Designing a minibinder against an Actinomycetes methyltransferase

The target was a methyltransferase from Actinomycetes, possibly a single domain of it, and the binder was a helical protein of 89 residues.

Target sequence: MYIGTIRPVETSTIDLTGHSLAEITEQAEAATPPGFRLVSAPVRMIKGSTELTATATFRRYDGSRDIEADDRAALHALVPEGWQLVSIRKL

Starting design: KKEVKAKFEKLVKSKLAPFAGKIQPIIDELVNKLSDQFENIVEFAEDEEELEEELEDLAEIAVNEAKDTGVDESEFKNAVLSAMKEALQ

Backbone model:
Amino acid sequence: MYIGTIRPVETSTIDLTGHSLAEITEQAEAATPPGFRLVSAPVRMIKGSTELTATATFRRYDGSRDIEADDRAALHALVPEGWQLVSIRKL
Amino acid sequence: KKEVKAKFEKLVKSKLAPFAGKIQPIIDELVNKLSDQFENIVEFAEDEEELEEELEDLAEIAVNEAKDTGVDESEFKNAVLSAMKEALQ
């Protein structure tokens, strides 16, 4: 028997500019949508400037549910469109 | 068992280090989650074919967690698979 945890797939992105990594980090944290978590914000320098830019990527982390099935194929078949498996555990 | 989990955790942390610039906010939690699932797979897989199928699923779960972050998905998946194979000798 397998237990799978599924989560809705949702992604959000914003563009940020700032003068330091700390400023961009603060902006990303303040911009985090409810139920989302920051997963990426690689920083780049603007050519000829001391300004930094980043594209922050957020993904939904709430709304998880457990599903169960007798075998792996049945477990995968239970995953609805727009959801993803985030863990699988055999019992 | 504990040794396999600890070995995998060290290996996957090392193999995923090159991706940290793109996934720094999640990499520590991801390593921990993969290590827990890896331990369950090794403990309960019934044969080598089932083991391989479950490890492939775990690698795909890892790729999905890093999706949309700019990592090369094939390189990322291969790094995770490499850690799994090395942990099993």

All structures and binding changes described here were computed by a structure prediction model, and none was measured.

The starting design lay across the target's strands. Binder P25 and I26, in a loop, rested on the target's L38–S40 stretch, while binder Q37, N40 and I61, from the second and third helices, met the target's V86–K90 stretch. Acidic binder residues formed salt bridges: E29 with target R37, E46 and E50 with target K90, D57 with target R72, and E65 with target R7.

Each mutant was built on the best design so far, called the baseline, and compared with it. All substitutions were in the binder.

1. With P25→F and E54→L, the binder was predicted to be tighter than the starting design. F25 kept the proline's contacts with target L38, V39 and S40, though the backbone hydrogen bond to target R37 was absent. In the third helix, L54 gave up a hydrogen bond to target Y2 and instead lay against target Y2, R72 and I88. Both larger greasy contacts and the removal of a buried charge could explain the gain, and the substitutions were not tested separately. This mutant became the baseline.

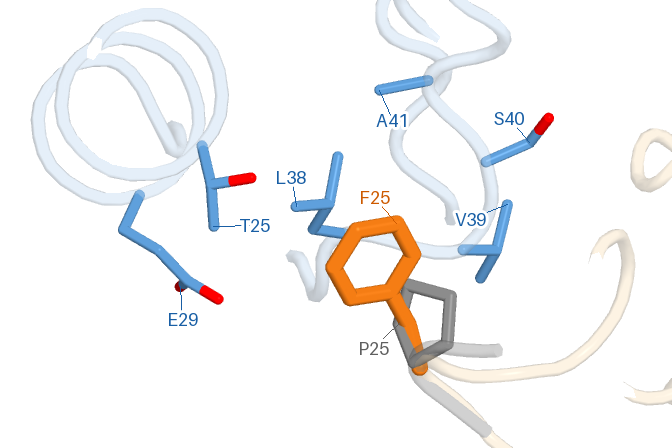
P25→F near target L38, V39 and S40, with the old side chain gray, the new one orange and target residues blue. Throughout, dashed lines are the polar contacts of just the one model drawn; only those that persist from model to model count as bonds in the text.

2. The combination E29→I, Q37→L and I61→E was predicted to preserve affinity. I29 lost the salt bridge to target R37, and L37 exchanged a hydrogen bond to the target's I88 backbone for contact with target R89. E61 still touched target V86 and S87, but no longer L85 or I88. A new salt bridge from binder E65 to target R59 may have offset these losses. The baseline stayed.

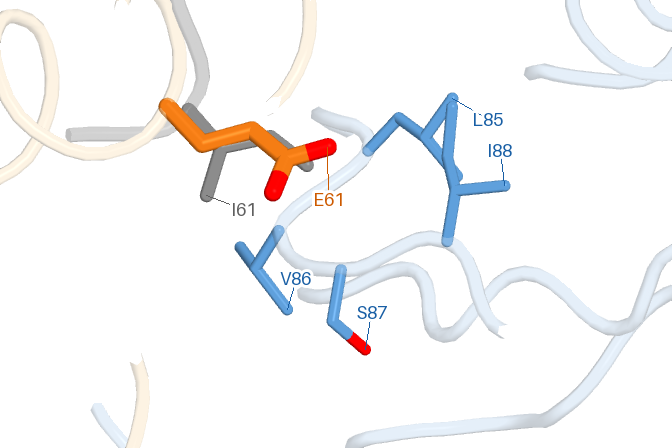
I61→E beside target L85, V86, S87 and I88.

3. K33→Y with E50→I left predicted affinity lower. Y33 removed a positive charge near target R7 and leaned on target V86, which looked harmless. I50, however, could replace neither the glutamate's hydrogen bond to target Y2 nor its salt bridge to target K90. Binder N40 also lost its hold on target R89 and K90. Weaker anchoring around that lysine was the likelier cause, and the pair was discarded.

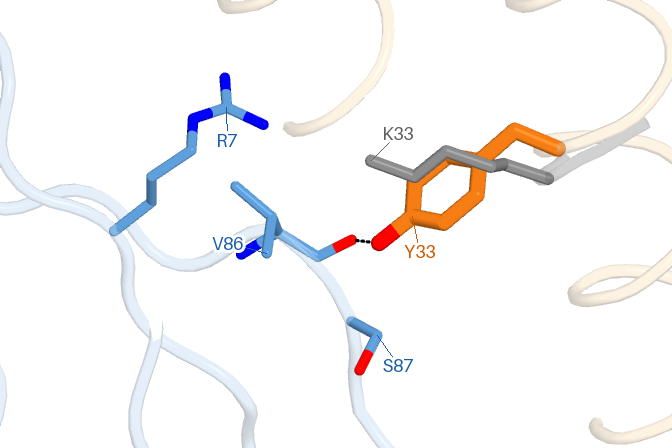
K33→Y near target R7, V86 and S87.

4. The substitutions F44→V, D57→G and K67→E sharply reduced modelled affinity. V44 still touched target K90, and E67 gained a salt bridge to target R59. G57 lost the salt bridge to target R72 and the hydrogen bond to target H76, leaving no side chain in their place. Glycine also tends to destabilize helices, so it was a reasonable suspect, though an unproven one. None of the substitutions was kept.

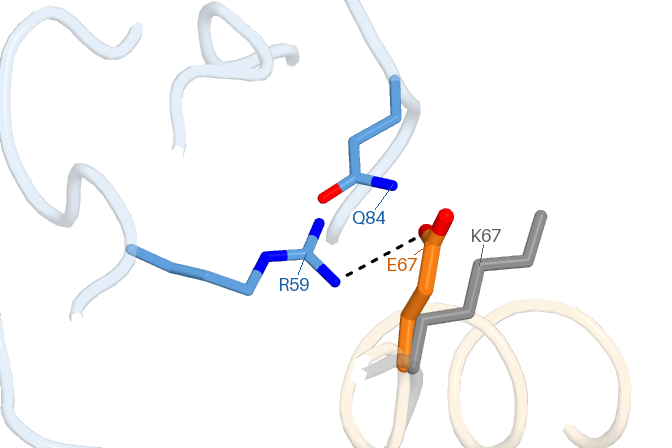
K67→E near target R59 and Q84.

5. Predicted affinity went up for the mutant carrying K1→S, F44→K and D68→G. Position 1 made no lasting target contact with either residue. K44, in the second helix, kept the contact with target K90, added a backbone hydrogen bond to it and reached target L91. G68 surrendered a salt bridge to target R59, while nearby binder N64 gained contacts with target Q84 and L85, and binder E65 with target V86. The binder may have settled closer to that strand. This mutant became the baseline.

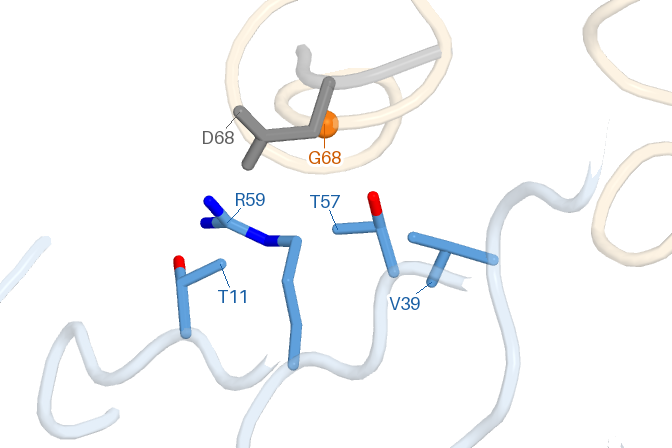
D68→G near target T11, V39, T57 and R59.

6. With E3→L and E29→R, the binder was expected to be on par with the baseline. Position 3 stayed clear of the target. R29 replaced the salt bridge to target R37 with a like-charge pairing, yet still lay against target R37 and Y61. Tolerance of this charge reversal suggested that the salt bridge contributed little. The baseline was retained.

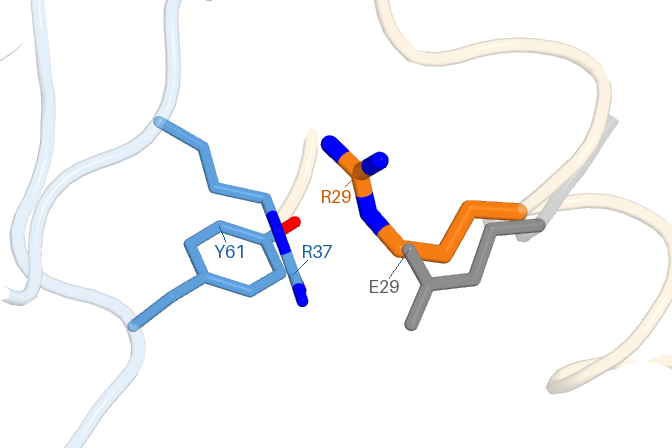
E29→R beside target R37 and Y61.

7. K5→R, paired with E29→R, was predicted to maintain affinity. Neither residue at position 5, in the first helix, engaged the target. R29 again sat against target R37, this time without touching target Y61, and binder F25 lost its backbone hydrogen bond to target R37. Neither loss seemed costly, and the baseline stood.

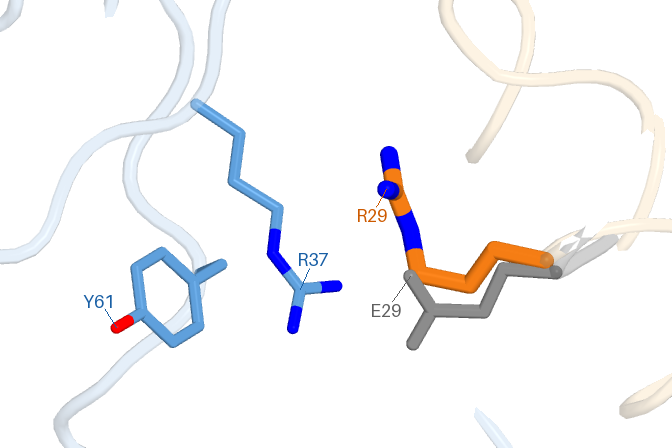
E29→R, from the mutant also carrying K5→R, near target R37 and Y61.

8. Together, F25→N, E50→K and K67→A appeared in the model to leave affinity lower. The phenylalanine had covered target T25, L38, V39 and S40, whereas the small, polar N25 only grazed target L38 and V39. K50 put a positive charge where glutamate had paired with target K90, and held no stable contact. A67 kept the backbone hydrogen bond to target R59. The losses at 25 and 50 could each explain the decline, and the mutant was dropped.

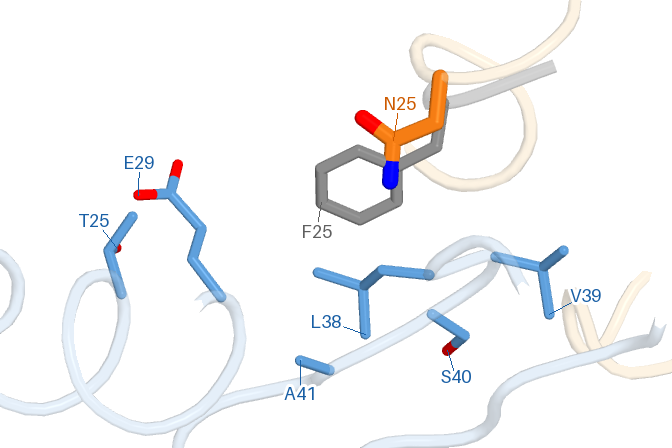
F25→N near target T25, L38, V39 and S40.

9. The substitutions Q24→K and K33→H were neutral with respect to predicted affinity. Loop residue K24 only brushed target L21. H33 removed the like-charge pairing with target R7 and formed a hydrogen bond to the target's V86 backbone. These tidier contacts brought no evident gain, so the baseline remained.

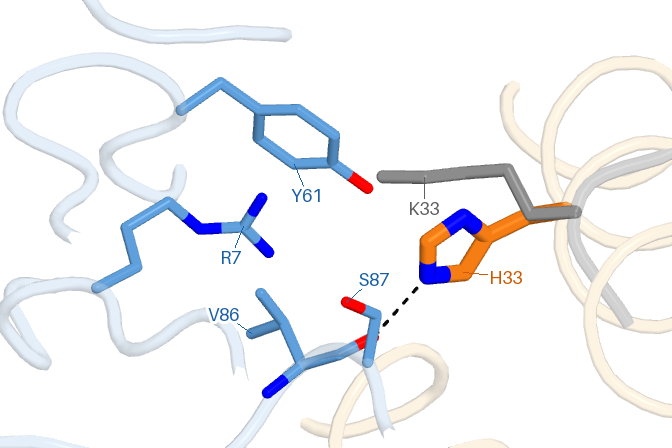
K33→H near target R7, Y61, V86 and S87.

10. Computed affinity stayed about the same with I26→V and D57→L. V26 kept the contact with target V39. L57 lost the aspartate's bonds to target R72 and H76, but rested against target R72, L85 and I88. Set beside the glycine mutant, this suggested that position 57 could work through either polar bonds or hydrophobic contact, provided a side chain filled the space. The baseline was unchanged.

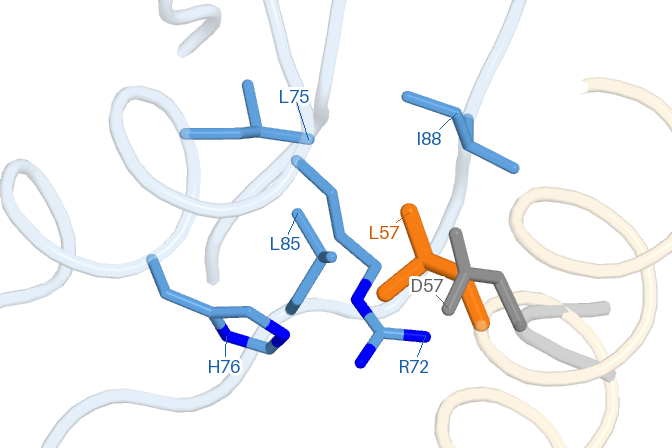
D57→L among target R72, L75, H76, L85 and I88.

11. With Q24→K, N32→D and K33→H, the binder was predicted to be about as tight as the baseline. K24 and H33 behaved as in mutant 9. The only additional substitution, N32→D in the second helix, made no lasting target contact, consistent with its lack of apparent effect. The mutant was not adopted.

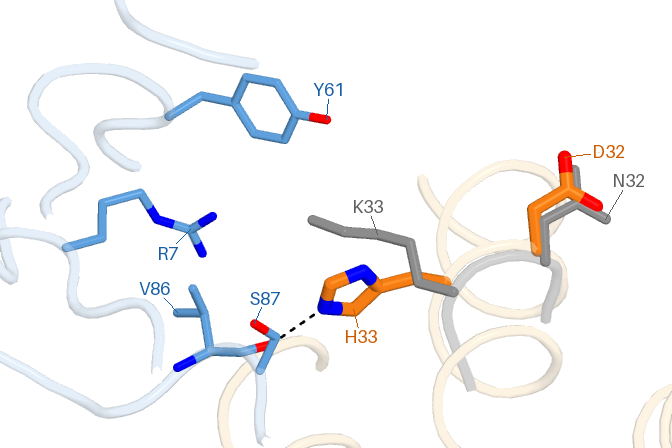
K33→H and N32→D near target R7, Y61, V86 and S87.

12. The combination I26→F, K44→L and I61→V was predicted to reduce affinity. F26 touched target R37 as well as V39, and L44 kept the lysine's contacts with target K90 and L91. The shorter V61 no longer reached target I88, but E61 had lost that contact in mutant 2 without a net penalty. The contacts therefore did not clearly explain the decline. The baseline was kept.

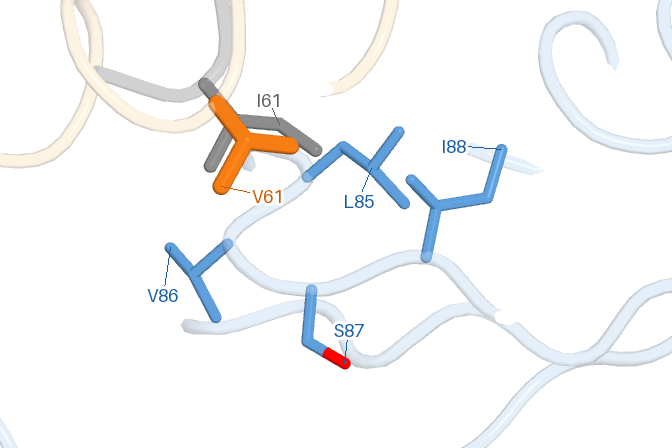
I61→V beside target L85, V86, S87 and I88.

13. E29→R with K33→H seemed to leave modelled affinity where it was. R29 lay against target R37 and Y61 without the glutamate's polar bonds, and H33 again bonded to the target's V86 backbone. Each had appeared in neutral mutants, and combining them revealed no added benefit. Neither was carried forward.

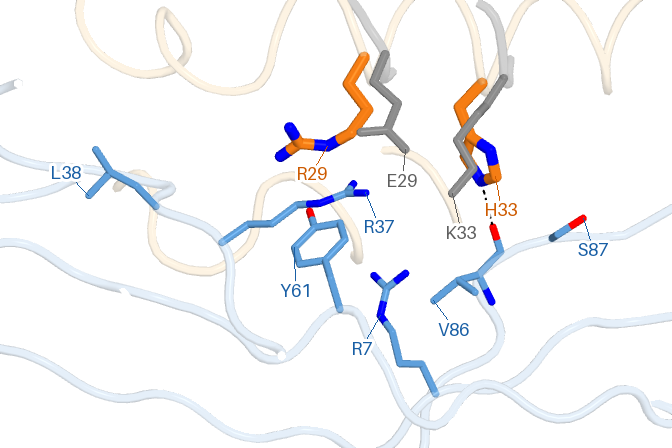
E29→R and K33→H near target R7, R37, Y61 and V86.

14. The substitutions I26→V, E29→H and N40→D had little effect on predicted affinity. V26 still met target V39, but H29 hardly reached target R37 and Y61. D40 lost the hydrogen bond to the target's K90 backbone and only skimmed target R89. New hydrogen bonds from binder K33 and Q37 to the target's V86 backbone may have compensated. The baseline stayed in place.

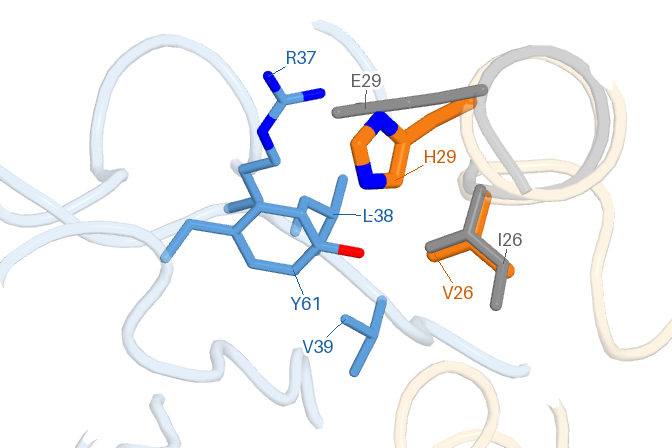
E29→H and I26→V near target R37, L38, V39 and Y61.

15. Predicted affinity fell steeply with F25→E, T69→S and A83→V. E25 held none of the phenylalanine's contacts, as might be expected of a charge facing the largely nonpolar patch around target L38 and V39. S69, lacking threonine's methyl group, also loosened its contact with target V39, while position 83 stayed off the interface. Uncovering this patch was the probable cause, in line with mutant 8. The mutant was discarded.

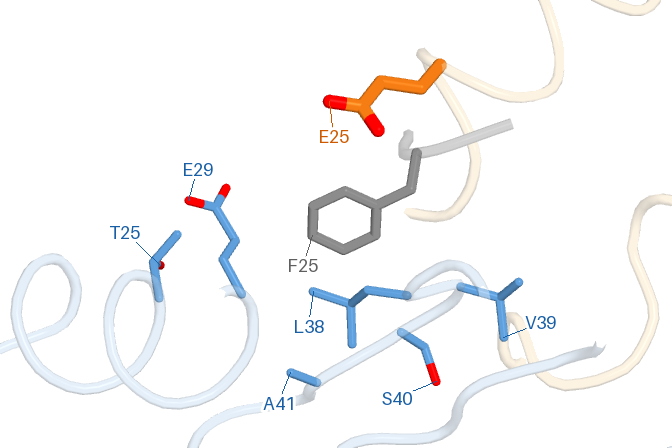
F25→E near target T25, L38, V39 and S40.

16. With E29→P, D47→S and G68→D, the binder was expected to match the baseline. P29 scarcely touched target R37, and position 47 had no stable target contact. The restored D68 regained its salt bridge to target R59, while binder N64 lost its contacts with target Q84 and L85. These alternatives may have been worth about the same, which cautioned against crediting glycine alone for mutant 5. The baseline was retained.

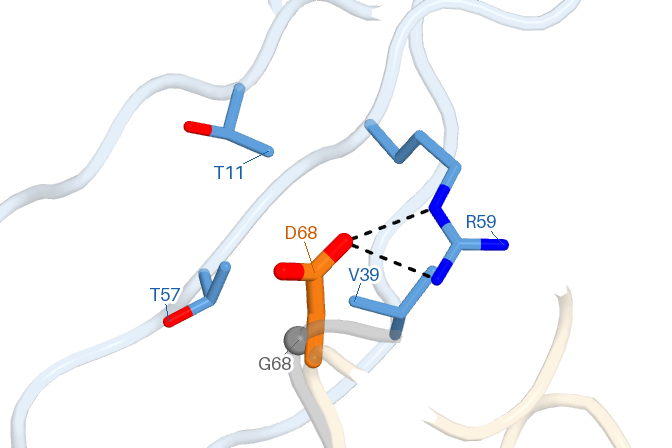
G68→D near target T11, V39, T57 and R59.

The best design overall was mutant 5, carrying K1→S, P25→F, F44→K, E54→L and D68→G. Its interface was modelled with confidence, and its predicted binding was far better than that of the starting design.

Final design: SKEVKAKFEKLVKSKLAPFAGKIQFIIDELVNKLSDQFENIVEKAEDEEELEELLEDLAEIAVNEAKGTGVDESEFKNAVLSAMKEALQ

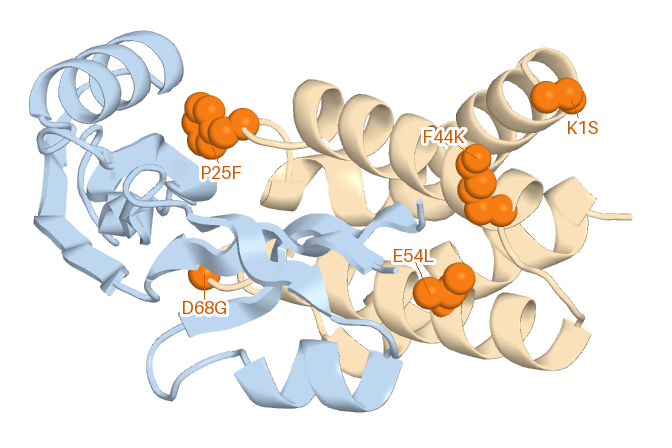
The final complex, with the target pale blue, the binder pale orange and the side chains that differ from the start as orange spheres.

Because substitutions came in groups, the preferences of single positions remained inferences. The predictions favored a large hydrophobic residue at binder position 25, covering target T25 and L38–S40, with isoleucine or valine at 26 and threonine at 69 against target V39. They also favored leucine at 54 against target Y2 and R72, and glutamate at 50 to link target Y2 and K90. Position 57 accepted aspartate or leucine beside target R72. The best design had lysine at 44 against target K90 and L91, and isoleucine at 61 along target L85–I88.

Binder position 29 tolerated very different side chains despite its salt bridge, and histidine at 33 or aspartate at 68 made little apparent difference. The predictions argued against asparagine or glutamate at 25, loss of the acid at 50, and glycine at 57.